The starting design is an antibody Fv set against a largely helical face of a ferredoxin from Bacteroidota. Nothing here has been measured: the structures and outcomes are all computed predictions.

Target: MRKLEMRKKVILFCDGNKCSKDNKNNRKMFRGLIKQTEMKGEVEIIKTQCTDNCKCAPVVGFQPDNVWYGEVSEKKIPQLFEEHVAHAKLLNHDNSQ

Starting design: VH: EVKLVESGGGLVKPGGSLKLSCAASGFDFANAWMSWVRQTPEKRLEWVVSIFLDVPFDYLDSVKGRFTVSRDNARNILYLQMTSLRSEDTAMYFCARILFYSSRNLYYMYVWGAGTSVTVSS VL: DVLMTQTPLSLPVSLGDQASISCRSSQTLLSDFGNTYLDWFLQKPGQSPKLLIYKASNRASGVPDRFSGSGSGTDFTLKISRVEAEDLGVYYCFQRLHDPRTFGGGTKLEIK

Structure prediction before any mutation:
């Protein structure tokens, strides 16, 4: 058994049947934001299966905050990024100034 | 250096059309969040529309169905196609790049062009 | 739409004075996760707007420390501790928590 080195922030995308198409686009937008903000070394993108409540598709989760959203549309992604990806980065890096 | 240069403004009659352009340089345009913002003669600012990758979003309700944002990533040009123009669309139109820096100097930066003027008058 | 109300509409000052500009939103700008999505812009004469303050209280890069922002919820204040000639222009508050994103009507800072 080996301990893996994972990045501190993880974005989890449901890849179940009802989520996969819309979350493909959502992942593309998050990757674009990660690149634009130079956060590639700080964020992991992981695909998961949906929970038993697939009526909430598409589903996206954020760690370590452990916050999950259903019905995520592309128009909400910049705000989710700021709230859960860039915000946590701001708190960690701005305080080290 | 980030540079944004708007063009294509002018005088047009109500019901007419214009296509605005924003030539961009100095950054990875294809992956940038770009927006159009307008300033009325009364100096009010209005967020008109955004685009990220090929996905337009947040159209101002009063322009929805009449304005279309698009981008040409090969030429680094952002467009705003305006149709069915009304006197209330008279404004200076700015293109803007939305940027979040995440390195040790994390801050928000809105880079605006100088604008192009649109006048809708009979 | 979130209404952003700025007061005063015009603020005449003498150089070196303190200036205070108010912005009130019709809905809270505090997210469920403790972020306040209120920015301040300055448009100097003949220029496009430039960011001064983001998230209510954070100065943008290159902004002098005489500018400070405060407030949360629905009531916000921009203060300039010692007004200089380069500070003249129109100040806008801007909210980006609620769709559509909306600006305040502006406050013109001018010499008396």
């Amino acid at each position: 058994m080996r301990k893996l080195e994972m990045r501190k922030k993880v974005i989890l995308f449901c890849d179940g049947n009802k989520c996969s198409k819309d979350n493909k686009n959502n992942r593309k937008m998050f990757r674009g934001l990660i690149k634009q903000t130079e956060m590639k070394g700080e964020v992991e993108i992981i695909k998961t299966q949906c929970t038993d409540n697939c009526k909430c598709a598409p589903v996206v989760g954020f760690q370590p905050d452990n916050v999950w959203y259903g019905e995520v549309s592309e128009k909400k992604i910049p705000q989710l990024f700021e709230e859960h990806v860039a915000h946590a980065k701001l708190l960690n890096h701005d305080n080290s100034q | 250096e980030v540079k944004l240069v708007e063009s294509g403004g002018g005088l047009v009659k109500p019901g007419g059309s214009l296509k605005l352009s924003c030539a961009a340089s100095g950054f990875d345009f294809a992956n940038a969040w770009m927006s159009w913002v307008r300033q009325t003669p009364e100096k009010r600012l209005e967020w008109v529309v955004s685009i990220f990758l090929d996905v337009p979003f947040d159209y101002l309700d009063s322009v929805k169905g009449r304005f279309t944002v698009s981008r040409d990533n090969a030429r680094n040009i952002l467009y705003l196609q305006m149709t069915s123009l009304r006197s209330e669309d008279t404004a200076m139109y700015f293109c803007a790049r939305i940027l979040f820096y995440s390195s040790r100097n994390l801050y928000y930066m809105y880079v605006w062009g100088a604008g192009t003027s649109v006048t809708v008058s009979s | 739409d979130v209404l952003m109300t700025q007061t005063p509409l015009s603020l005449p000052v003498s150089l070196g004075d303190q200036a205070s500009i108010s912005c009130r939103s019709s809905q809270t700008l505090l997210s469920d996760f403790g972020n306040t999505y209120l920015d301040w812009f300055l448009q100097k004469p003949g220029q496009s707007p430039k960011l001064l303050i983001y998230k209510a209280s954070n100065r943008a890069s290159g902004v002098p420390d005489r500018f400070s922002g405060s407030g949360s919820g629905t009531d916000f204040t921009l203060k300039i501790s010692r007004v200089e000639a380069e500070d003249l222009g129109v100040y806008y508050c801007f909210q980006r928590l609620h769709d559509p994103r909306t600006f305040g009507g502006g406050t013109k800072l001018e010499i008396k």

Binder residues carry H: or L: for the heavy or light chain, and unprefixed residues are the target's. Numbering runs sequentially along each chain.

CDR-H2 lays hydrophobic side chains over M29, L33 and P78, while CDR-H3 reaches Q36, E82 and L90. The light chain hydrogen-bonds to E83 and forms salt bridges with E82 and K76. Each variant is built from and compared with the reference, the best design so far.

## Variant 1: three aromatics

H:F57 rests on K75 and P78, H:Y108 hydrogen-bonds to E82, and L:Y37 to E83. Do H:F57N, H:Y108V and L:Y37H improve predicted binding, or are they a liability?

Result: They're a liability. No reliable pose emerges, so the loss of aromatic surface is only a possible cause.

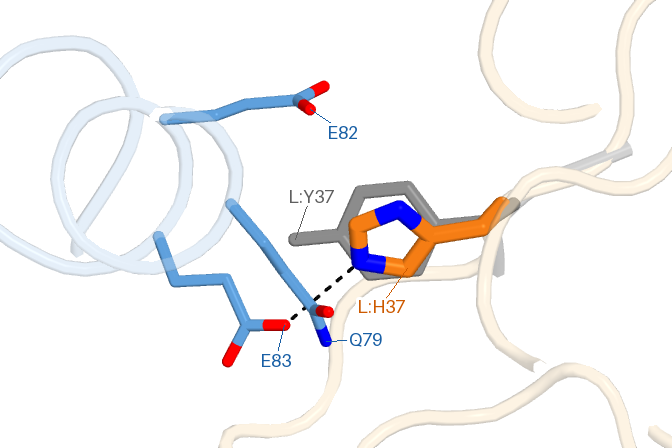
L:Y37H near Q79, E82 and E83, with the old side chain gray, the new one orange and target residues blue. Dashes in these pictures mark polar contacts in a single prediction; the text follows the consensus of the predictions, so the two can differ.

## Variant 2: two arginines

H:S103 grazes K89, and L:F33 lies against V67, E83 and H84. Is the variant with H:S103R and L:F33R predicted to bind better, worse or the same as the reference?

Result: About the same. L:R33 gains a salt bridge to D65 and backbone hydrogen bonding with E83, while H:R103 brushes T37 and E38. Lost packing on V67, M29 and K89 may offset this.

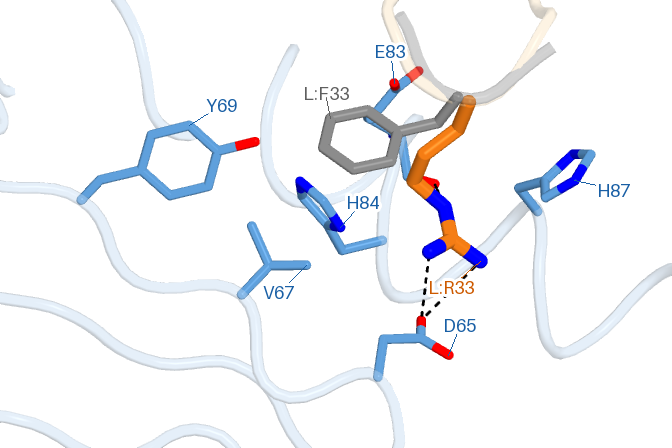
L:F33R among D65, V67, E83 and H84.

## Variant 3: trimming side chains

H:L106 touches K89 and L90, while L:Y37 lies on E82 and E83, hydrogen-bonding to the latter. Are H:L106G and L:Y37F predicted to bring a gain in affinity?

Result: No, it is about unchanged. H:G106 loses contact, L:F37 keeps its packing without the hydrogen bond, and H:F100 picks up P78. Neither the leucine nor the hydroxyl seems essential.

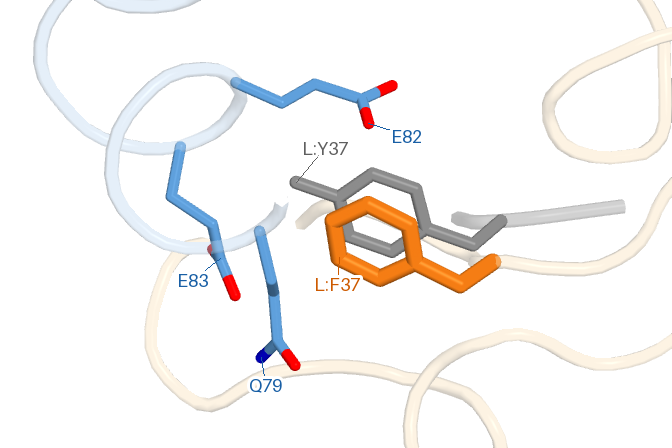
L:Y37F beside Q79, E82 and E83.

## Variant 4: more negative charge

H:R97 skims Q36, L:Y37 meets E82 and E83, and framework residue L:Y54 has no stable contact. Does computed binding rise after H:R97N, L:Y37D and L:Y54E?

Result: No, it falls. The complex cannot be placed with confidence, but an aspartate facing two target glutamates would plausibly be repelled.

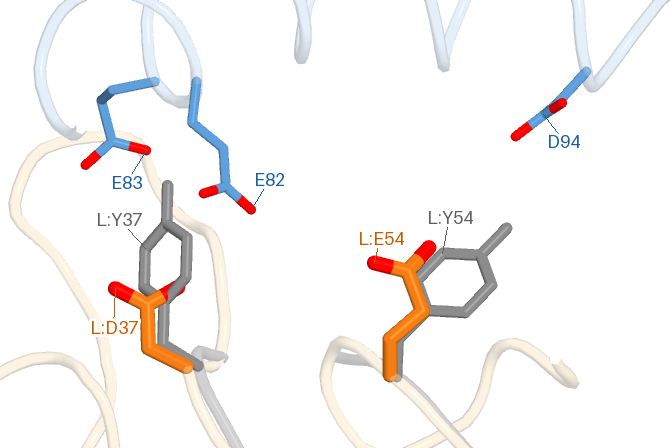
L:Y37D and L:Y54E laid onto the reference pose, with E82, E83 and D94.

## Variant 5: two phenylalanines

H:F52 covers M29, G32 and L33, and H:F100 leans on E82. Which direction does predicted binding move with H:F52K and H:F100L?

Result: Sharply downward. There is no dependable pose to inspect. Burying a lysine in a hydrophobic patch is probably costly, though H:F100L may contribute.

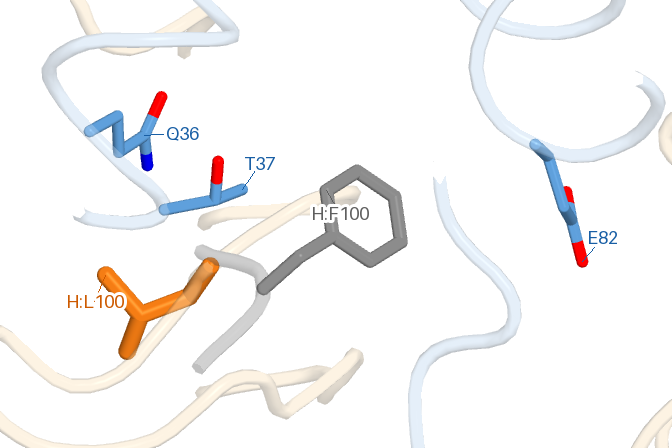
H:F100L near Q36, T37 and E82.

## Variant 6: ring sizes

H:W33 sits on P78, and L:F33 on V67, E83 and H84. Do H:W33Y and L:F33W improve modelled binding, or are they a liability?

Result: Neither; they're roughly neutral. Both rings keep those contacts, and L:W33 adds a hydrogen bond to Y69, perhaps balanced by packing lost at K89 and H87. The starting design remains the reference.

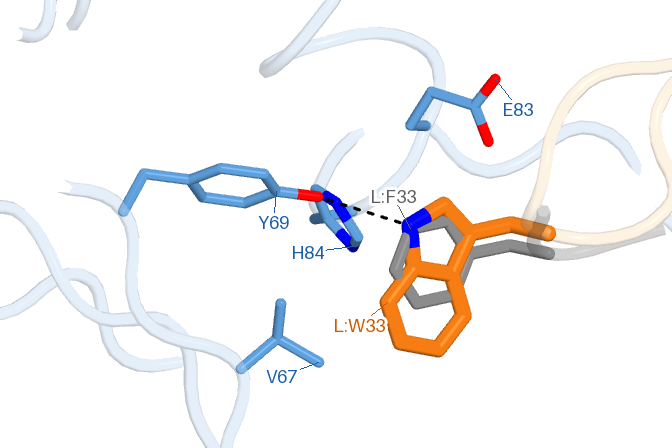
L:F33W with V67, Y69, E83 and H84.

## Variant 7: CDR-H2 and CDR-H3

H:F52 covers M29, G32 and L33, H:S103 grazes K89, and H:R104 has no lasting partner. With H:F52I, H:S103R and H:R104K, is predicted binding better, worse or the same?

Result: Better, and all three edits enter the reference. The pose shifts: H:I52 holds M29 and L33, and H:R103 just reaches E42, while H:K104 stays free. Other binder residues gain packing on N25, G32 and K35 and lose some on M29, H87 and K89. The smaller, still hydrophobic isoleucine may let the loop settle differently, but it is not tested alone.

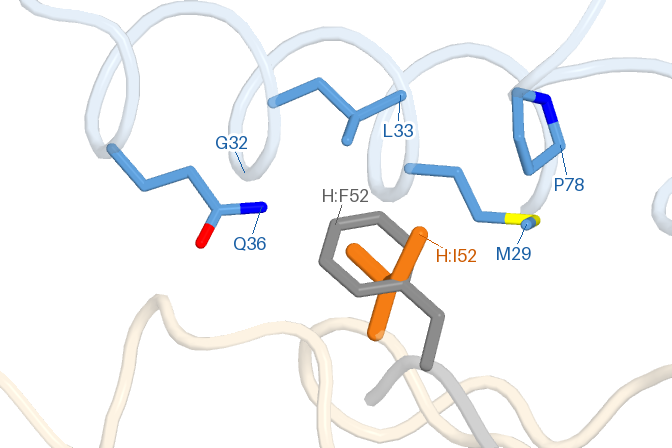
H:F52I beside M29, G32 and L33.

## Variant 8: CDR-L3 tyrosines

L:R96 forms a salt bridge with E82, and L:R101 brushes P78. Are L:R96Y and L:R101Y expected to increase affinity?

Result: No, it stays about level. Neither tyrosine holds on to the target, H:V55 leaves E74, and L:N35 loses its hydrogen bond to E83. The contacts don't explain why this costs so little.

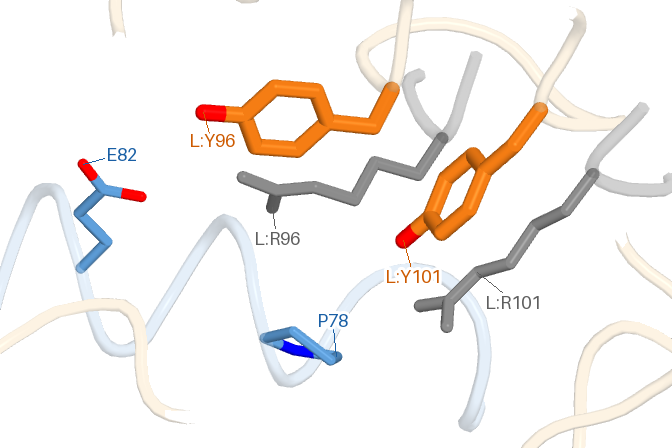
L:R96Y and L:R101Y with P78 and E82.

## Variant 9: alanine and tyrosine

H:V55 nestles among N25, K28, M29 and E74, while L:F33 now touches Y69, E83 and H84. Does predicted binding rise after H:V55A and L:F33Y?

Result: No, it falls. H:A55 only skims N25 and M29, L:Y33 loses Y69, and L:N35 no longer hydrogen-bonds to E83. Alanine likely underfills the valine's space, though either edit could be responsible.

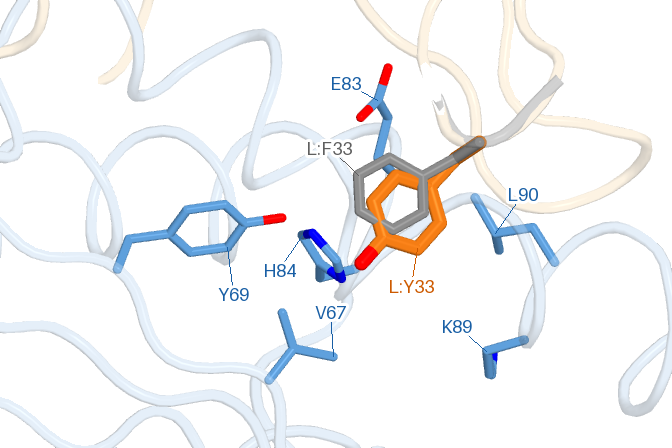
L:F33Y near Y69, E83 and H84.

## Variant 10: proline and arginine

H:Y101 makes glancing contact with T37, and L:F33 lies on Y69, E83 and H84. Which way does computed binding move with H:Y101P and L:F33R?

Result: Upward, and both edits are kept. H:P101 settles against L90 and L91, and L:R33 pairs with D65 and hydrogen-bonds to the E83 backbone. H:D58 also gains K75, and H:S102 gains T37. Since variant 2 had L:F33R without a net gain, the proline's hydrophobic contacts or the changed surroundings may make the difference.

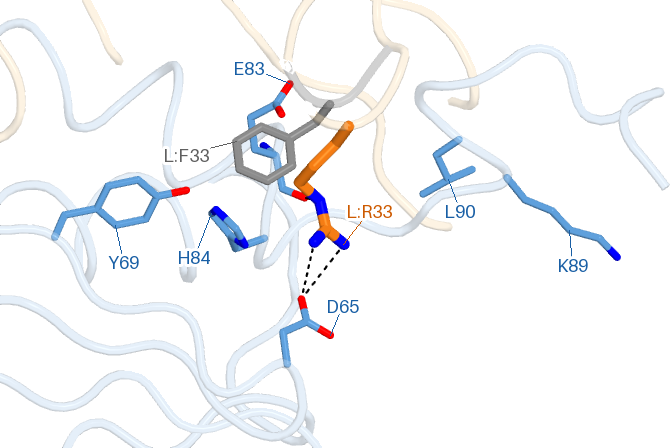
L:F33R with D65, Y69, E83 and H84.

## Variant 11: across the heavy loops

H:A32 grazes Q36, H:F57 spans M29, E74, K75 and P78, and H:S102 touches T37. Do H:A32L, H:F57M and H:S102R improve predicted binding, or are they a liability?

Result: They're a serious liability. H:L32 meets Q36 and H:R102 meets E38, but H:M57 keeps only P78. The pose shifts, shedding contacts with N25, G32 and K35. Added bulk and the missing ring may together unseat the heavy chain.

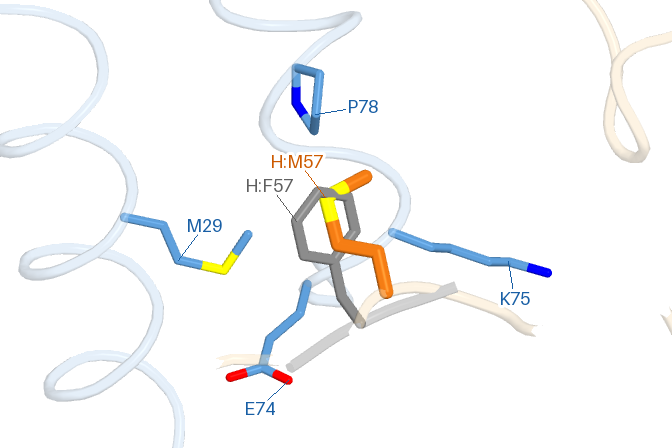
H:F57M beside M29, E74, K75 and P78.

## Variant 12: tyrosine and glutamate

H:W33 rests on P78, and H:L53 on K28 and G32. Is the variant with H:W33Y and H:L53E modelled as binding better, worse or the same?

Result: Better, so it becomes the reference. H:Y33 touches L33 as well as P78, and H:E53 retains K28 and G32, although CDR-H3 gives up some packing on T37 and L91. Glutamate may suit the nearby positive charge of K28, even without a salt bridge. H:W33Y also appeared in neutral variant 6, so its share is uncertain.

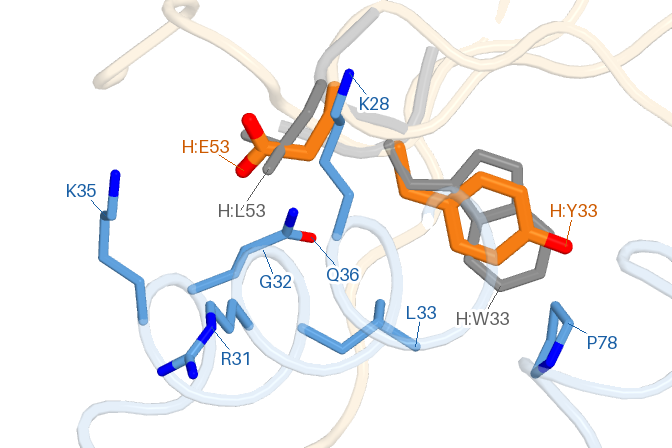
H:W33Y and H:L53E with K28, G32, L33 and P78.

## Variant 13: within CDR-H2

H:D54 forms a salt bridge with K28, and H:F57 contacts M29, E74 and P78. Do H:D54N and H:F57W give a predicted gain in affinity?

Result: No, they greatly reduce it. H:N54 lets go of the target and H:W57 trades E74 for K75, while H:D28 gains a salt bridge to K35. Losing the charge pair at K28 is a likely cause, and the larger ring may also fit poorly.

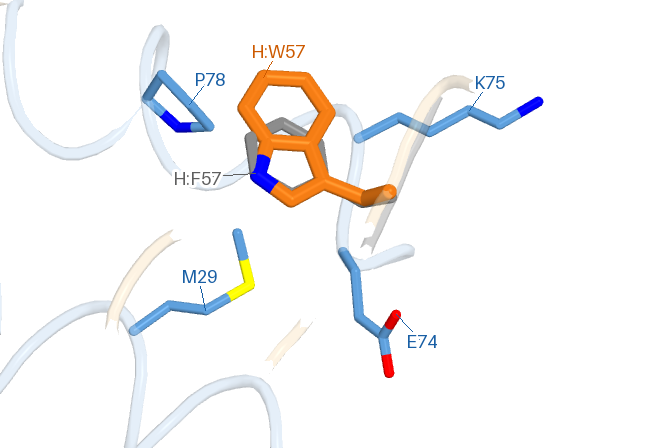
H:F57W near M29, E74, K75 and P78.

## Variant 14: two reversions

H:R103 and H:K104 now form salt bridges with E42 and E38, respectively. Does computed binding rise after H:R103S and H:K104R restore the starting residues?

Result: No, it stays essentially flat. H:S103 touches H87 instead of E42, and H:R104 keeps the E38 bridge. This hints that H:F52I drove the gain in variant 7, though the background has since changed.

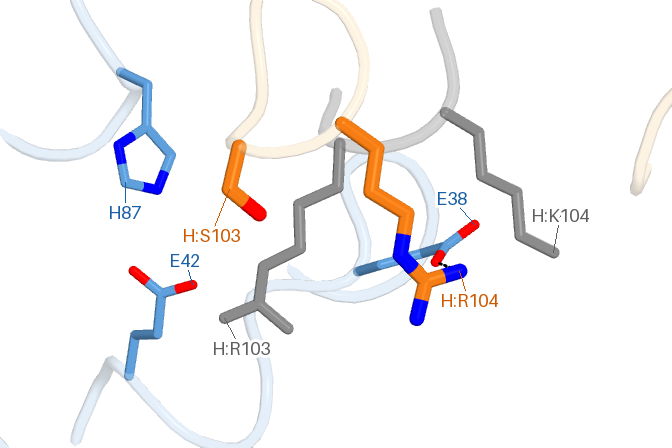
H:R103S and H:K104R with E38, E42 and H87.

## Variant 15: similar chemistry

H:I52 lies against M29 and L33, H:D58 now only brushes K75, and H:I98 skims Q36. Which direction does predicted binding move with H:I52M, H:D58E and H:I98L?

Result: Steeply downward. The edited residues keep their partners, and new contacts form with T37 and E82, but H:Y33 loses L33 and H:P101 loses L90. Isoleucine's branched shape may matter, though the contacts hardly account for so large a drop.

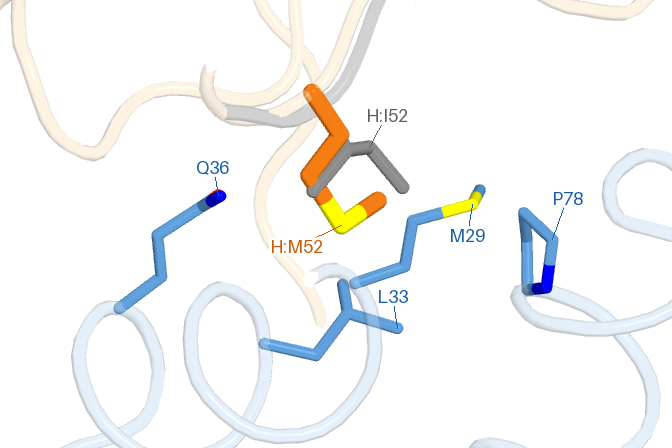
H:I52M beside M29, L33, Q36 and P78.

## What the predictions favor

The overall best is variant 12, carrying H:W33Y, H:F52I, H:L53E, H:Y101P, H:S103R, H:R104K and L:F33R. It is predicted to bind far better than the start, with moderate confidence in the modelled interface.

Final design: VH: EVKLVESGGGLVKPGGSLKLSCAASGFDFANAYMSWVRQTPEKRLEWVVSIIEDVPFDYLDSVKGRFTVSRDNARNILYLQMTSLRSEDTAMYFCARILFPSRKNLYYMYVWGAGTSVTVSS VL: DVLMTQTPLSLPVSLGDQASISCRSSQTLLSDRGNTYLDWFLQKPGQSPKLLIYKASNRASGVPDRFSGSGSGTDFTLKISRVEAEDLGVYYCFQRLHDPRTFGGGTKLEIK

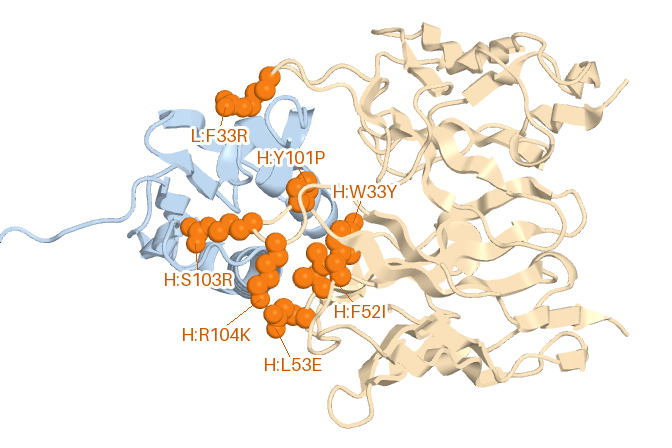
The final complex, with the target pale blue, the binder pale orange and side chains that differ from the start as orange spheres.

Because edits always came in groups, preferences at single positions are inferences. The predictions favor a closely fitted hydrophobic center over M29, L33 and P78, made of branched H:I52 and H:V55 and aromatic H:Y33, H:F57 and H:F100, with H:P101 extending the contact to L90. Around it they favor complementary charges: acidic H:E53 and H:D54 near K28, a basic residue at H:104 for E38, and L:R33 for D65. Tyrosine or phenylalanine serves at L:37 against E83, while the salt bridges from H:R103 and L:R96 appear dispensable.

The predictions argue against putting a charge at H:52, shrinking H:V55, neutralizing H:D54 or placing an acid beside E82 and E83. Even mild swaps in the center deserve caution: the variant with H:I52M fared much worse, and every variant that replaced H:F57 lost ground.